User: The target is a DUF2958 domain-containing protein from Acidobacteriota, possibly just one domain of it.

Target sequence: MPVRDIFPNGVRQSLPPLHSQEGLSDPIVHLKFFTRDADWSWYVTEGSPKGDDFVFFGFVVGLEEEWGHFSLSELTEARGPSGFPIERDLHFKPDRFSRVMAEHRLNAQLEE

Starting minibinder: ESLEEWVERRLDSETFARRFGRYLLPGPLRRELLAAARGDEAARERILRIMSRLSPAQRRAVERIRARYEAEEAAQ

Here is the predicted structure of the unmutated complex.
Amino acid sequence: MPVRDIFPNGVRQSLPPLHSQEGLSDPIVHLKFFTRDADWSWYVTEGSPKGDDFVFFGFVVGLEEEWGHFSLSELTEARGPSGFPIERDLHFKPDRFSRVMAEHRLNAQLEE
Amino acid sequence: ESLEEWVERRLDSETFARRFGRYLLPGPLRRELLAAARGDEAARERILRIMSRLSPAQRRAVERIRARYEAEEAAQ
Repeated sequence: MPVRDIFPNGVRQSLPPLHSQEGLSDPIVHLKFFTRDADWSWYVTEGSPKGDDFVFFGFVVGLEEEWGHFSLSELTEARGPSGFPIERDLHFKPDRFSRVMAEHRLNAQLEE
Repeated sequence: ESLEEWVERRLDSETFARRFGRYLLPGPLRRELLAAARGDEAARERILRIMSRLSPAQRRAVERIRARYEAEEAAQ
């Protein structure tokens, strides 16, 4: 199977623009991308088009945890440690960042 | 050769930053790899610190990336 479209137009239109949650201590996470071959996740709060690309802002969990920007082209190009493409979590439901991270930490503990 | 030594020898290479960075998470860390390749000393030191502090699971993941990187080099 070729790489699936991880960011279709319907999902794109539901995402708040960059800066819309700036300054909030507990913003809403709208999307989750992840790798199936590592515990790496992208918790997206906002995004906007940039040229022919799309720029997200969110909380990135991988070798480090930090807020930052990343593009759709970067996600599409990237591969996990075993070569799997990045996927969108189709079961993810928007929620406050604090609750999303509480669930993330719990799931990491259960898999250890 | 340790993972830390292997990475350290390659941090000044934009080719390494682009190819190895493809396997790392998109976002801030990938940009740190590019900055290190372009001479940013703070970025270089941050990358090396991260490599020295990997959890066992993280180390296994990065070692898989190393293996894939080396296989690609051998196939050139």

All structures and binding effects here are computed predictions, not experimental results. What happens with L to Y at position 25 of the binder?

Expert: This is a predicted loss. The binder's L25 sits in a loop and rests against the target's W40, W42, V60 and G62. With tyrosine there, no reliable binding pose emerges, so the larger ring may be hard to accommodate in this design. The starting sequence remains the working design.

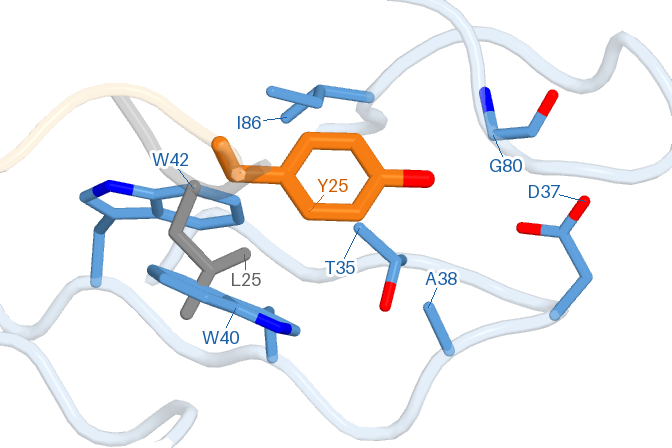
L to Y at position 25 near the target's W40, W42 and I86, with the old side chain gray, the new one orange and target residues blue. Here and below, any dashes link polar atoms that lie close in one sampled model; the description keeps to bonds found in a majority of the models.

User: What about Y to H at position 23?

Expert: The change is predicted to be neutral and is not kept. Y23, in the binder's second helix, leans on the target's R79, whereas histidine finds no lasting partner. The pose shifts, and the binder's R22 loses its backbone hydrogen bond to R79 while its R30 gains a salt bridge to the target's E74, perhaps compensating.

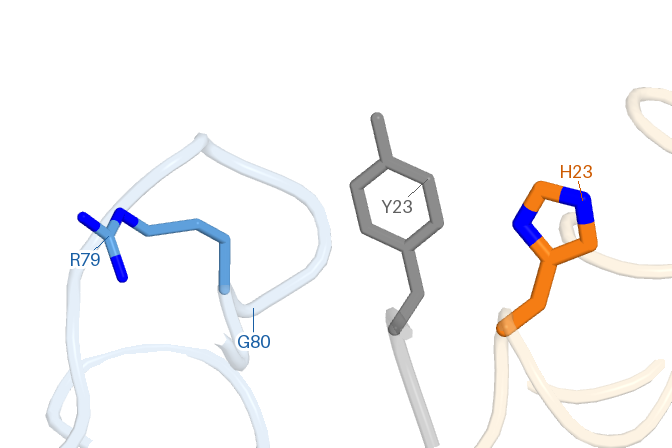
Y to H at position 23, with the target's R79 and G80.

User: Suppose we combine R to V at position 22, L to F at 24 and L to S at 25.

Expert: That mutant is a poorer predicted binder, with no dependable pose. In the working design, R22 bonds to the target's R79 through the backbone, and L24 only grazes the target. Replacing L25 with a small polar serine plausibly sacrifices packing on the target's tryptophans, but the three effects cannot be separated.

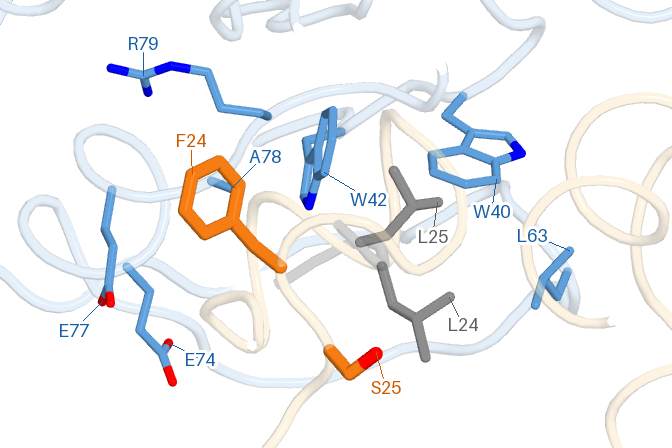
L to S at position 25 and L to F at 24, overlaid on the earlier pose near the target's W40, W42 and L63.

User: And P to T at position 28, R to V at 31 and A to L at 61?

Expert: Together they are predicted to be deleterious, and the placement becomes uncertain. In the binder's third helix, P28 lies against the target's E66 and G68, while R31 bonds to the H69 backbone and pairs with E74. Valine can make neither polar interaction. A61 touches the target's P81, and any of these changes could contribute.

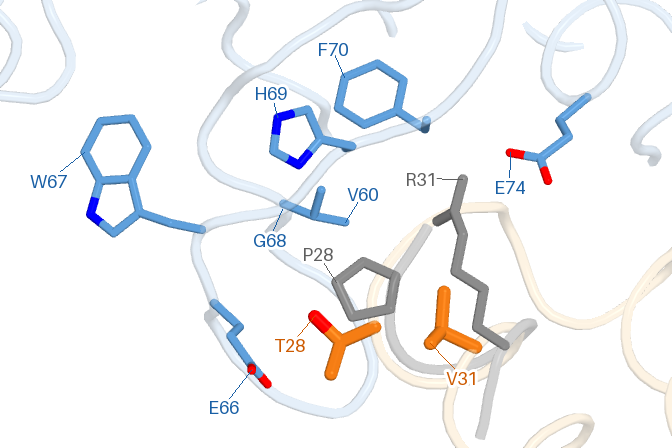
P to T at position 28 and R to V at 31, near the target's E66, H69 and E74.

User: How does R to Y at position 31 fare alone?

Expert: The modelled interface is about as good as before. Tyrosine gives up arginine's salt bridge and its bond to the target's H69, but still hydrogen bonds to the target's E74. A neutral hydrogen bond donor seems sufficient here. The working design keeps R31.

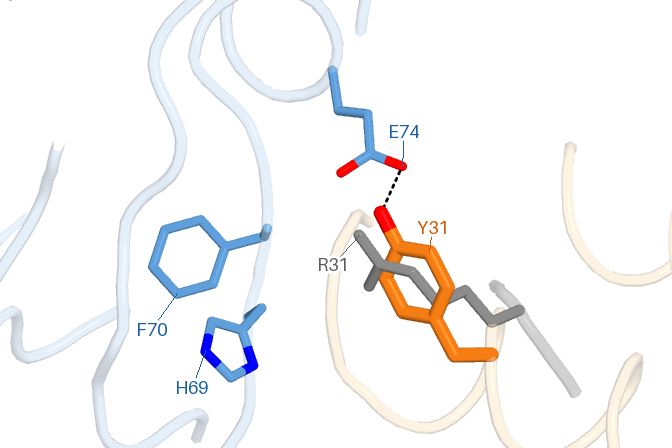
R to Y at position 31, with the target's H69, F70 and E74.

User: What does A to Y at position 61 do?

Expert: The modelled interface improves. From the binder's fifth helix, alanine reaches only the target's P81, while tyrosine also covers A38, W40 and L63, probably burying more nonpolar surface. The binder's L25 picks up the target's T35 and I86, although contacts with R79 and V60 are lost. Y61 joins the working design.

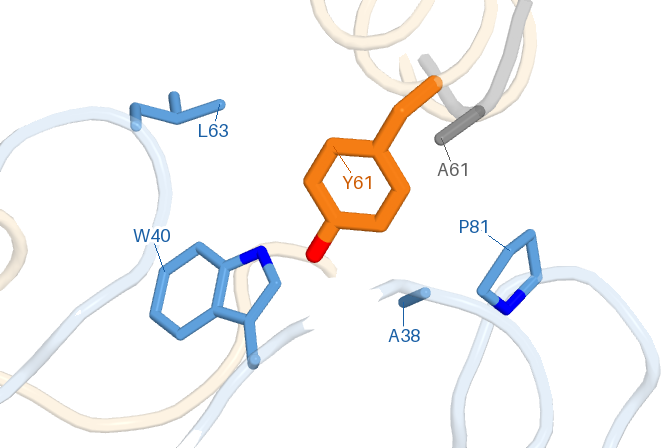
A to Y at position 61, among the target's A38, W40, L63 and P81.

User: On that background, what about L to Y at position 25, E to R at 32 and A to R at 57?

Expert: The combination gives a predicted gain, and all three changes carry forward. Y25 retains leucine's packing, extends to the target's A38, R79 and G80, and hydrogen bonds to D37 and the G80 backbone. R32 turns a likely repulsion from the target's E66 into a salt bridge, and R57 forms another with the target's D39, where alanine had no steady contact.

No single change can take the credit. Y25 alone was a predicted loss in the starting design, so its effect may depend on its surroundings, or the arginines may offset a cost.

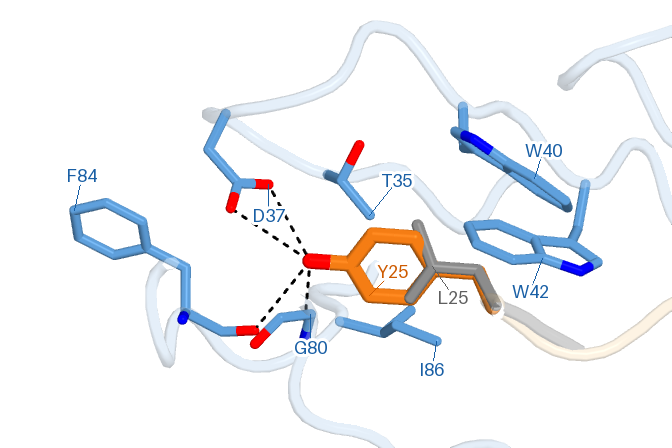
L to Y at position 25, with the target's D37, W40, W42 and G80.

User: Next is L to A at position 24, R to K at 30 and R to Q at 49.

Expert: This is a large predicted loss, leaving no convincing pose. The old contacts explain it poorly: L24 merely brushes the target's L63, R49 has no regular partner, and lysine could in principle preserve R30's salt bridge to the target's E74. An effect on the binder's own shape is possible.

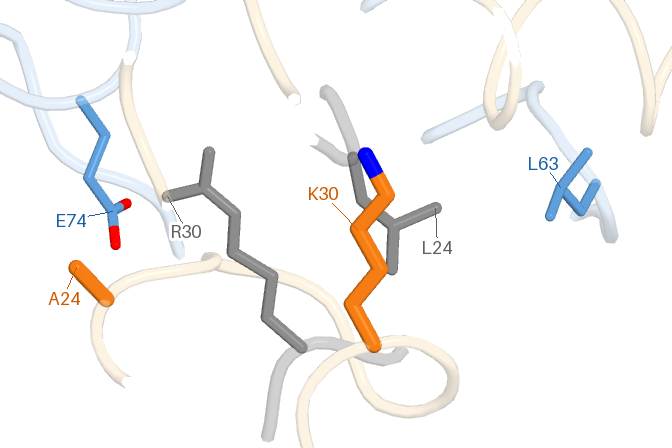
L to A at position 24 and R to K at 30, overlaid on the earlier pose with the target's L63 and E74.

User: What about P to R at position 26, R to H at 30 and R to Y at 32?

Expert: The mutant is a much poorer predicted binder and cannot be placed reliably. The binder's loop residue P26 nestles against the target's E74, L75, A78 and I86, with its backbone bonded to W42. R30 and R32 pair with the target's E74 and E66. All these interactions are put at risk together.

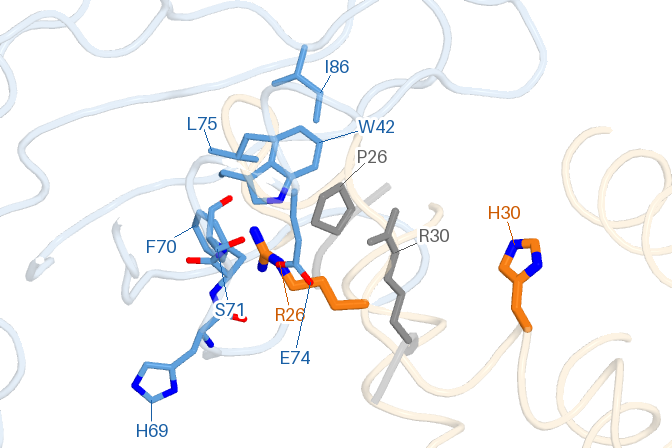
P to R at position 26 and R to H at 30, overlaid on the earlier pose near the target's W42, E74 and L75.

User: And P to R at position 26 by itself?

Expert: Even alone it is predicted to be strongly deleterious, again without a trustworthy pose. Compact, rigid proline probably both fits this largely nonpolar site and holds the loop in position to bond with the target's W42. A long, charged arginine seems ill suited to either job.

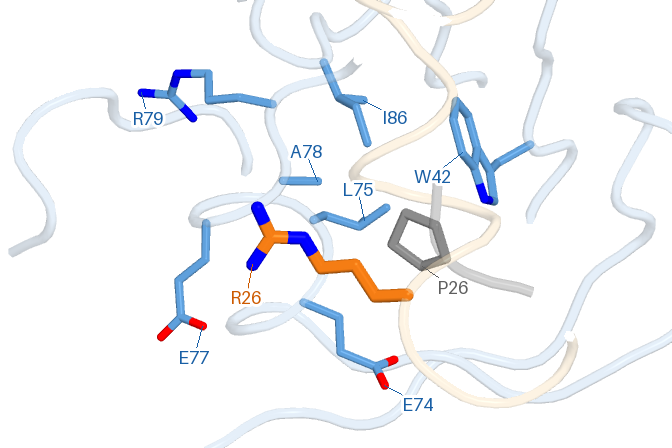
P to R at position 26, overlaid on the earlier pose among the target's W42, L75, A78 and I86.

User: How about G to Q at position 27 and Q to R at 58?

Expert: The modelled interface deteriorates. Glycine hardly meets the target, whereas Q27 lies against its W40 and L63 and bonds to the L63 backbone. R58 keeps glutamine's contacts with the target's G62 and L63 and adds a bond to the D39 backbone. Meanwhile, the binder's Y25 and P28 lose the target's A38 and V60, respectively. Replacing glycine may strain the loop, but the contacts give no clear explanation.

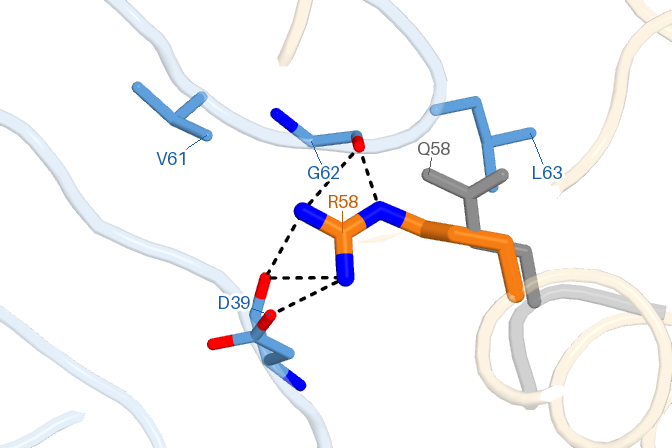
Q to R at position 58, with the target's D39, G62 and L63.

User: What happens with Y to V at position 25 and Q to G at 58?

Expert: The pair is a predicted loss. V25 touches the target's W40, W42 and V60 but lacks tyrosine's reach and hydrogen bonds. G58 gives up the bond to the target's G62 and most of the packing on L63, and glycine may also loosen the helix. Either change could be responsible.

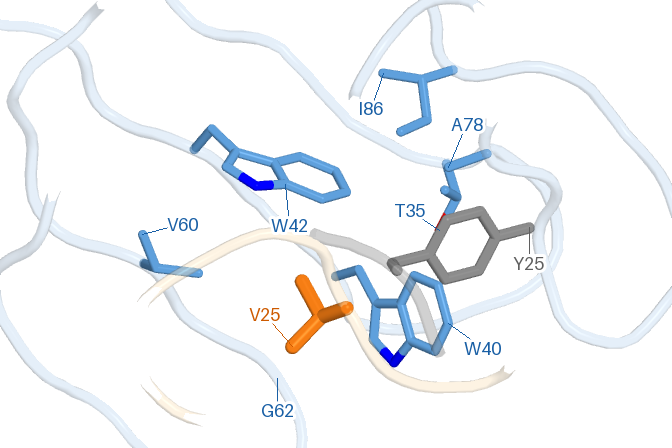
Y to V at position 25, near the target's W40, W42 and V60.

User: And R to N at position 10 with Y to E at 25?

Expert: The modelled interface improves greatly, and both changes enter the working design. Position 10, in the binder's first helix, has no steady target contact either way. E25 leaves tyrosine's site around the target's D37 and G80, lies along W40, G62 and L63, and hydrogen bonds to the backbone of L63 and E64. The binder's P26 also gains packing on the target's W42.

A carboxylate is well suited to accepting bonds from backbone NH groups. That makes E25 the likelier cause, although it is not tested apart from N10.

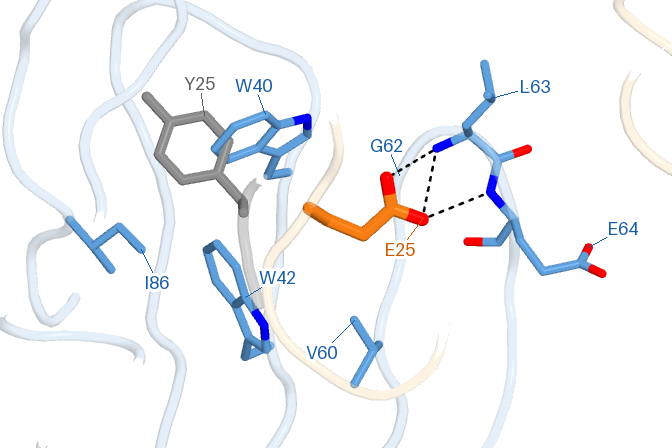
Y to E at position 25, with the target's W40, G62, L63 and E64.

User: What about E to A at position 41?

Expert: It is predicted to be neutral. Neither side chain at this spot in the binder's fourth helix engages the target, so the working design keeps E41.

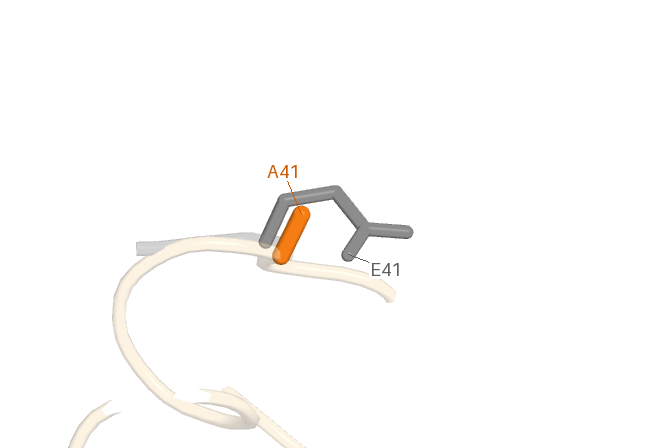
E to A at position 41, with no target residue close enough to be drawn.

User: And E to R at position 25?

Expert: A large predicted loss follows, with no credible pose. Arginine's side chain donates hydrogen bonds, so it cannot replace glutamate as an acceptor for the target's L63 and E64 backbone. That mismatch, or its bulk, probably outweighs any attraction to the nearby acidic residues.

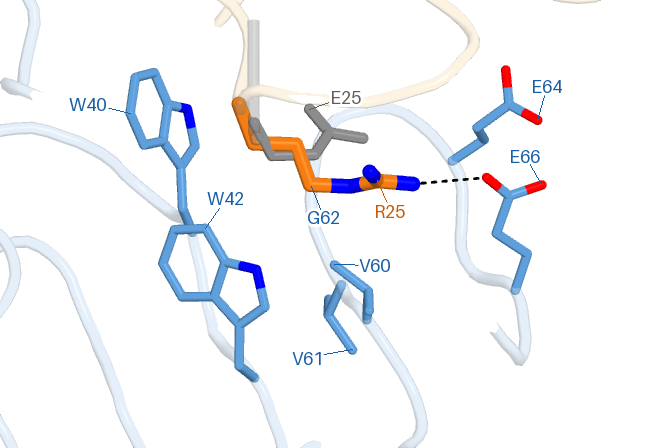
E to R at position 25, near the target's W40, G62 and E64.

User: How do L to P at position 29 and L to M at 54 fare?

Expert: They make a poorer predicted binder. Both leucines press on the target's L63, whereas P29 only skims the target's E66 and M54 has no consistent contact. The binder's I50 also leaves L63, and the salt bridges to the target's E64 and D39 disappear. Proline may distort the third helix, though its share of the effect is unknown.

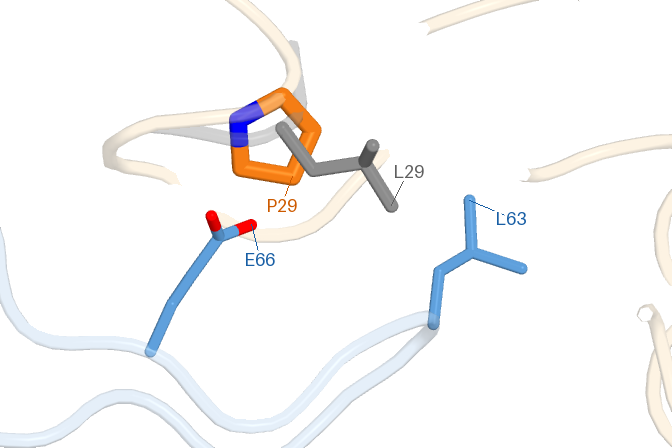
L to P at position 29, with the target's L63 and E66.

User: What about E to A at position 25 and Y to E at 61?

Expert: The modelled interface deteriorates sharply. A25 touches the target's W40 and W42 but loses glutamate's bonds to the L63 and E64 backbone. E61 abandons the packing on the target's P81 and puts a charge beside nonpolar W40 and L63. Both plausibly contribute, and neither is kept.

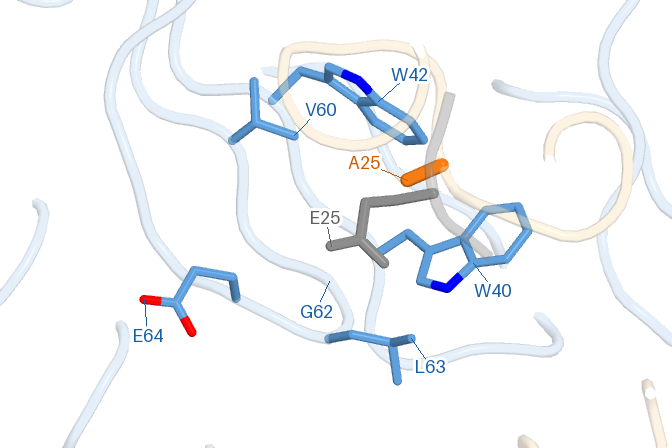
E to A at position 25, near the target's W40, W42 and L63.

User: Which design is best overall, and what does this target want?

Expert: The best carries N10, E25, R32, R57 and Y61. It is a far better predicted binder than the start, with a confidently modelled interface.

Final sequence: ESLEEWVERNLDSETFARRFGRYLEPGPLRRRLLAAARGDEAARERILRIMSRLSPRQRRYVERIRARYEAEEAAQ

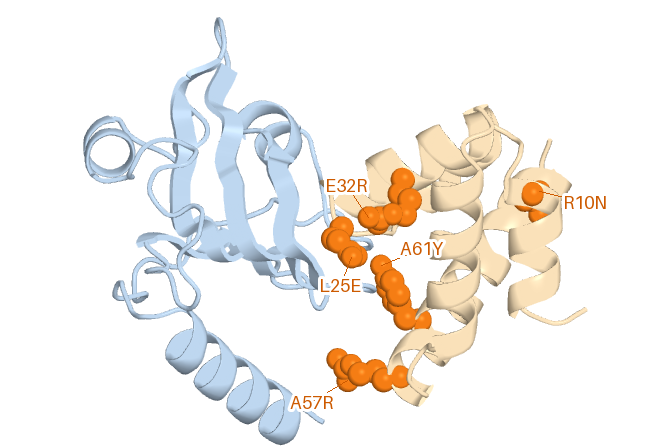
The final complex, with the target pale blue, the binder pale orange and side chains that differ from the start as orange spheres.

The predictions favor a binder loop with glutamate at 25, bonding to the target's L63 and E64 backbone, and proline at 26, against its W40, W42, A78 and I86. The binder's L29, I50, L54 and V62 supply nonpolar packing around the target's L63, supported by Q58, while aromatic Y61 rests on the target's P81.

Around this core, the binder's R31, R32, R46 and R57 pair with the target's E74, E66, E64 and D39, respectively. Their individual value is uncertain, and tyrosine served about as well at 31 in the starting design.

The clearest thing to avoid is arginine at binder position 25 or 26. Combined changes also caution against shrinking residue 25, stripping the packing around the target's L63 or putting an acid at binder position 61.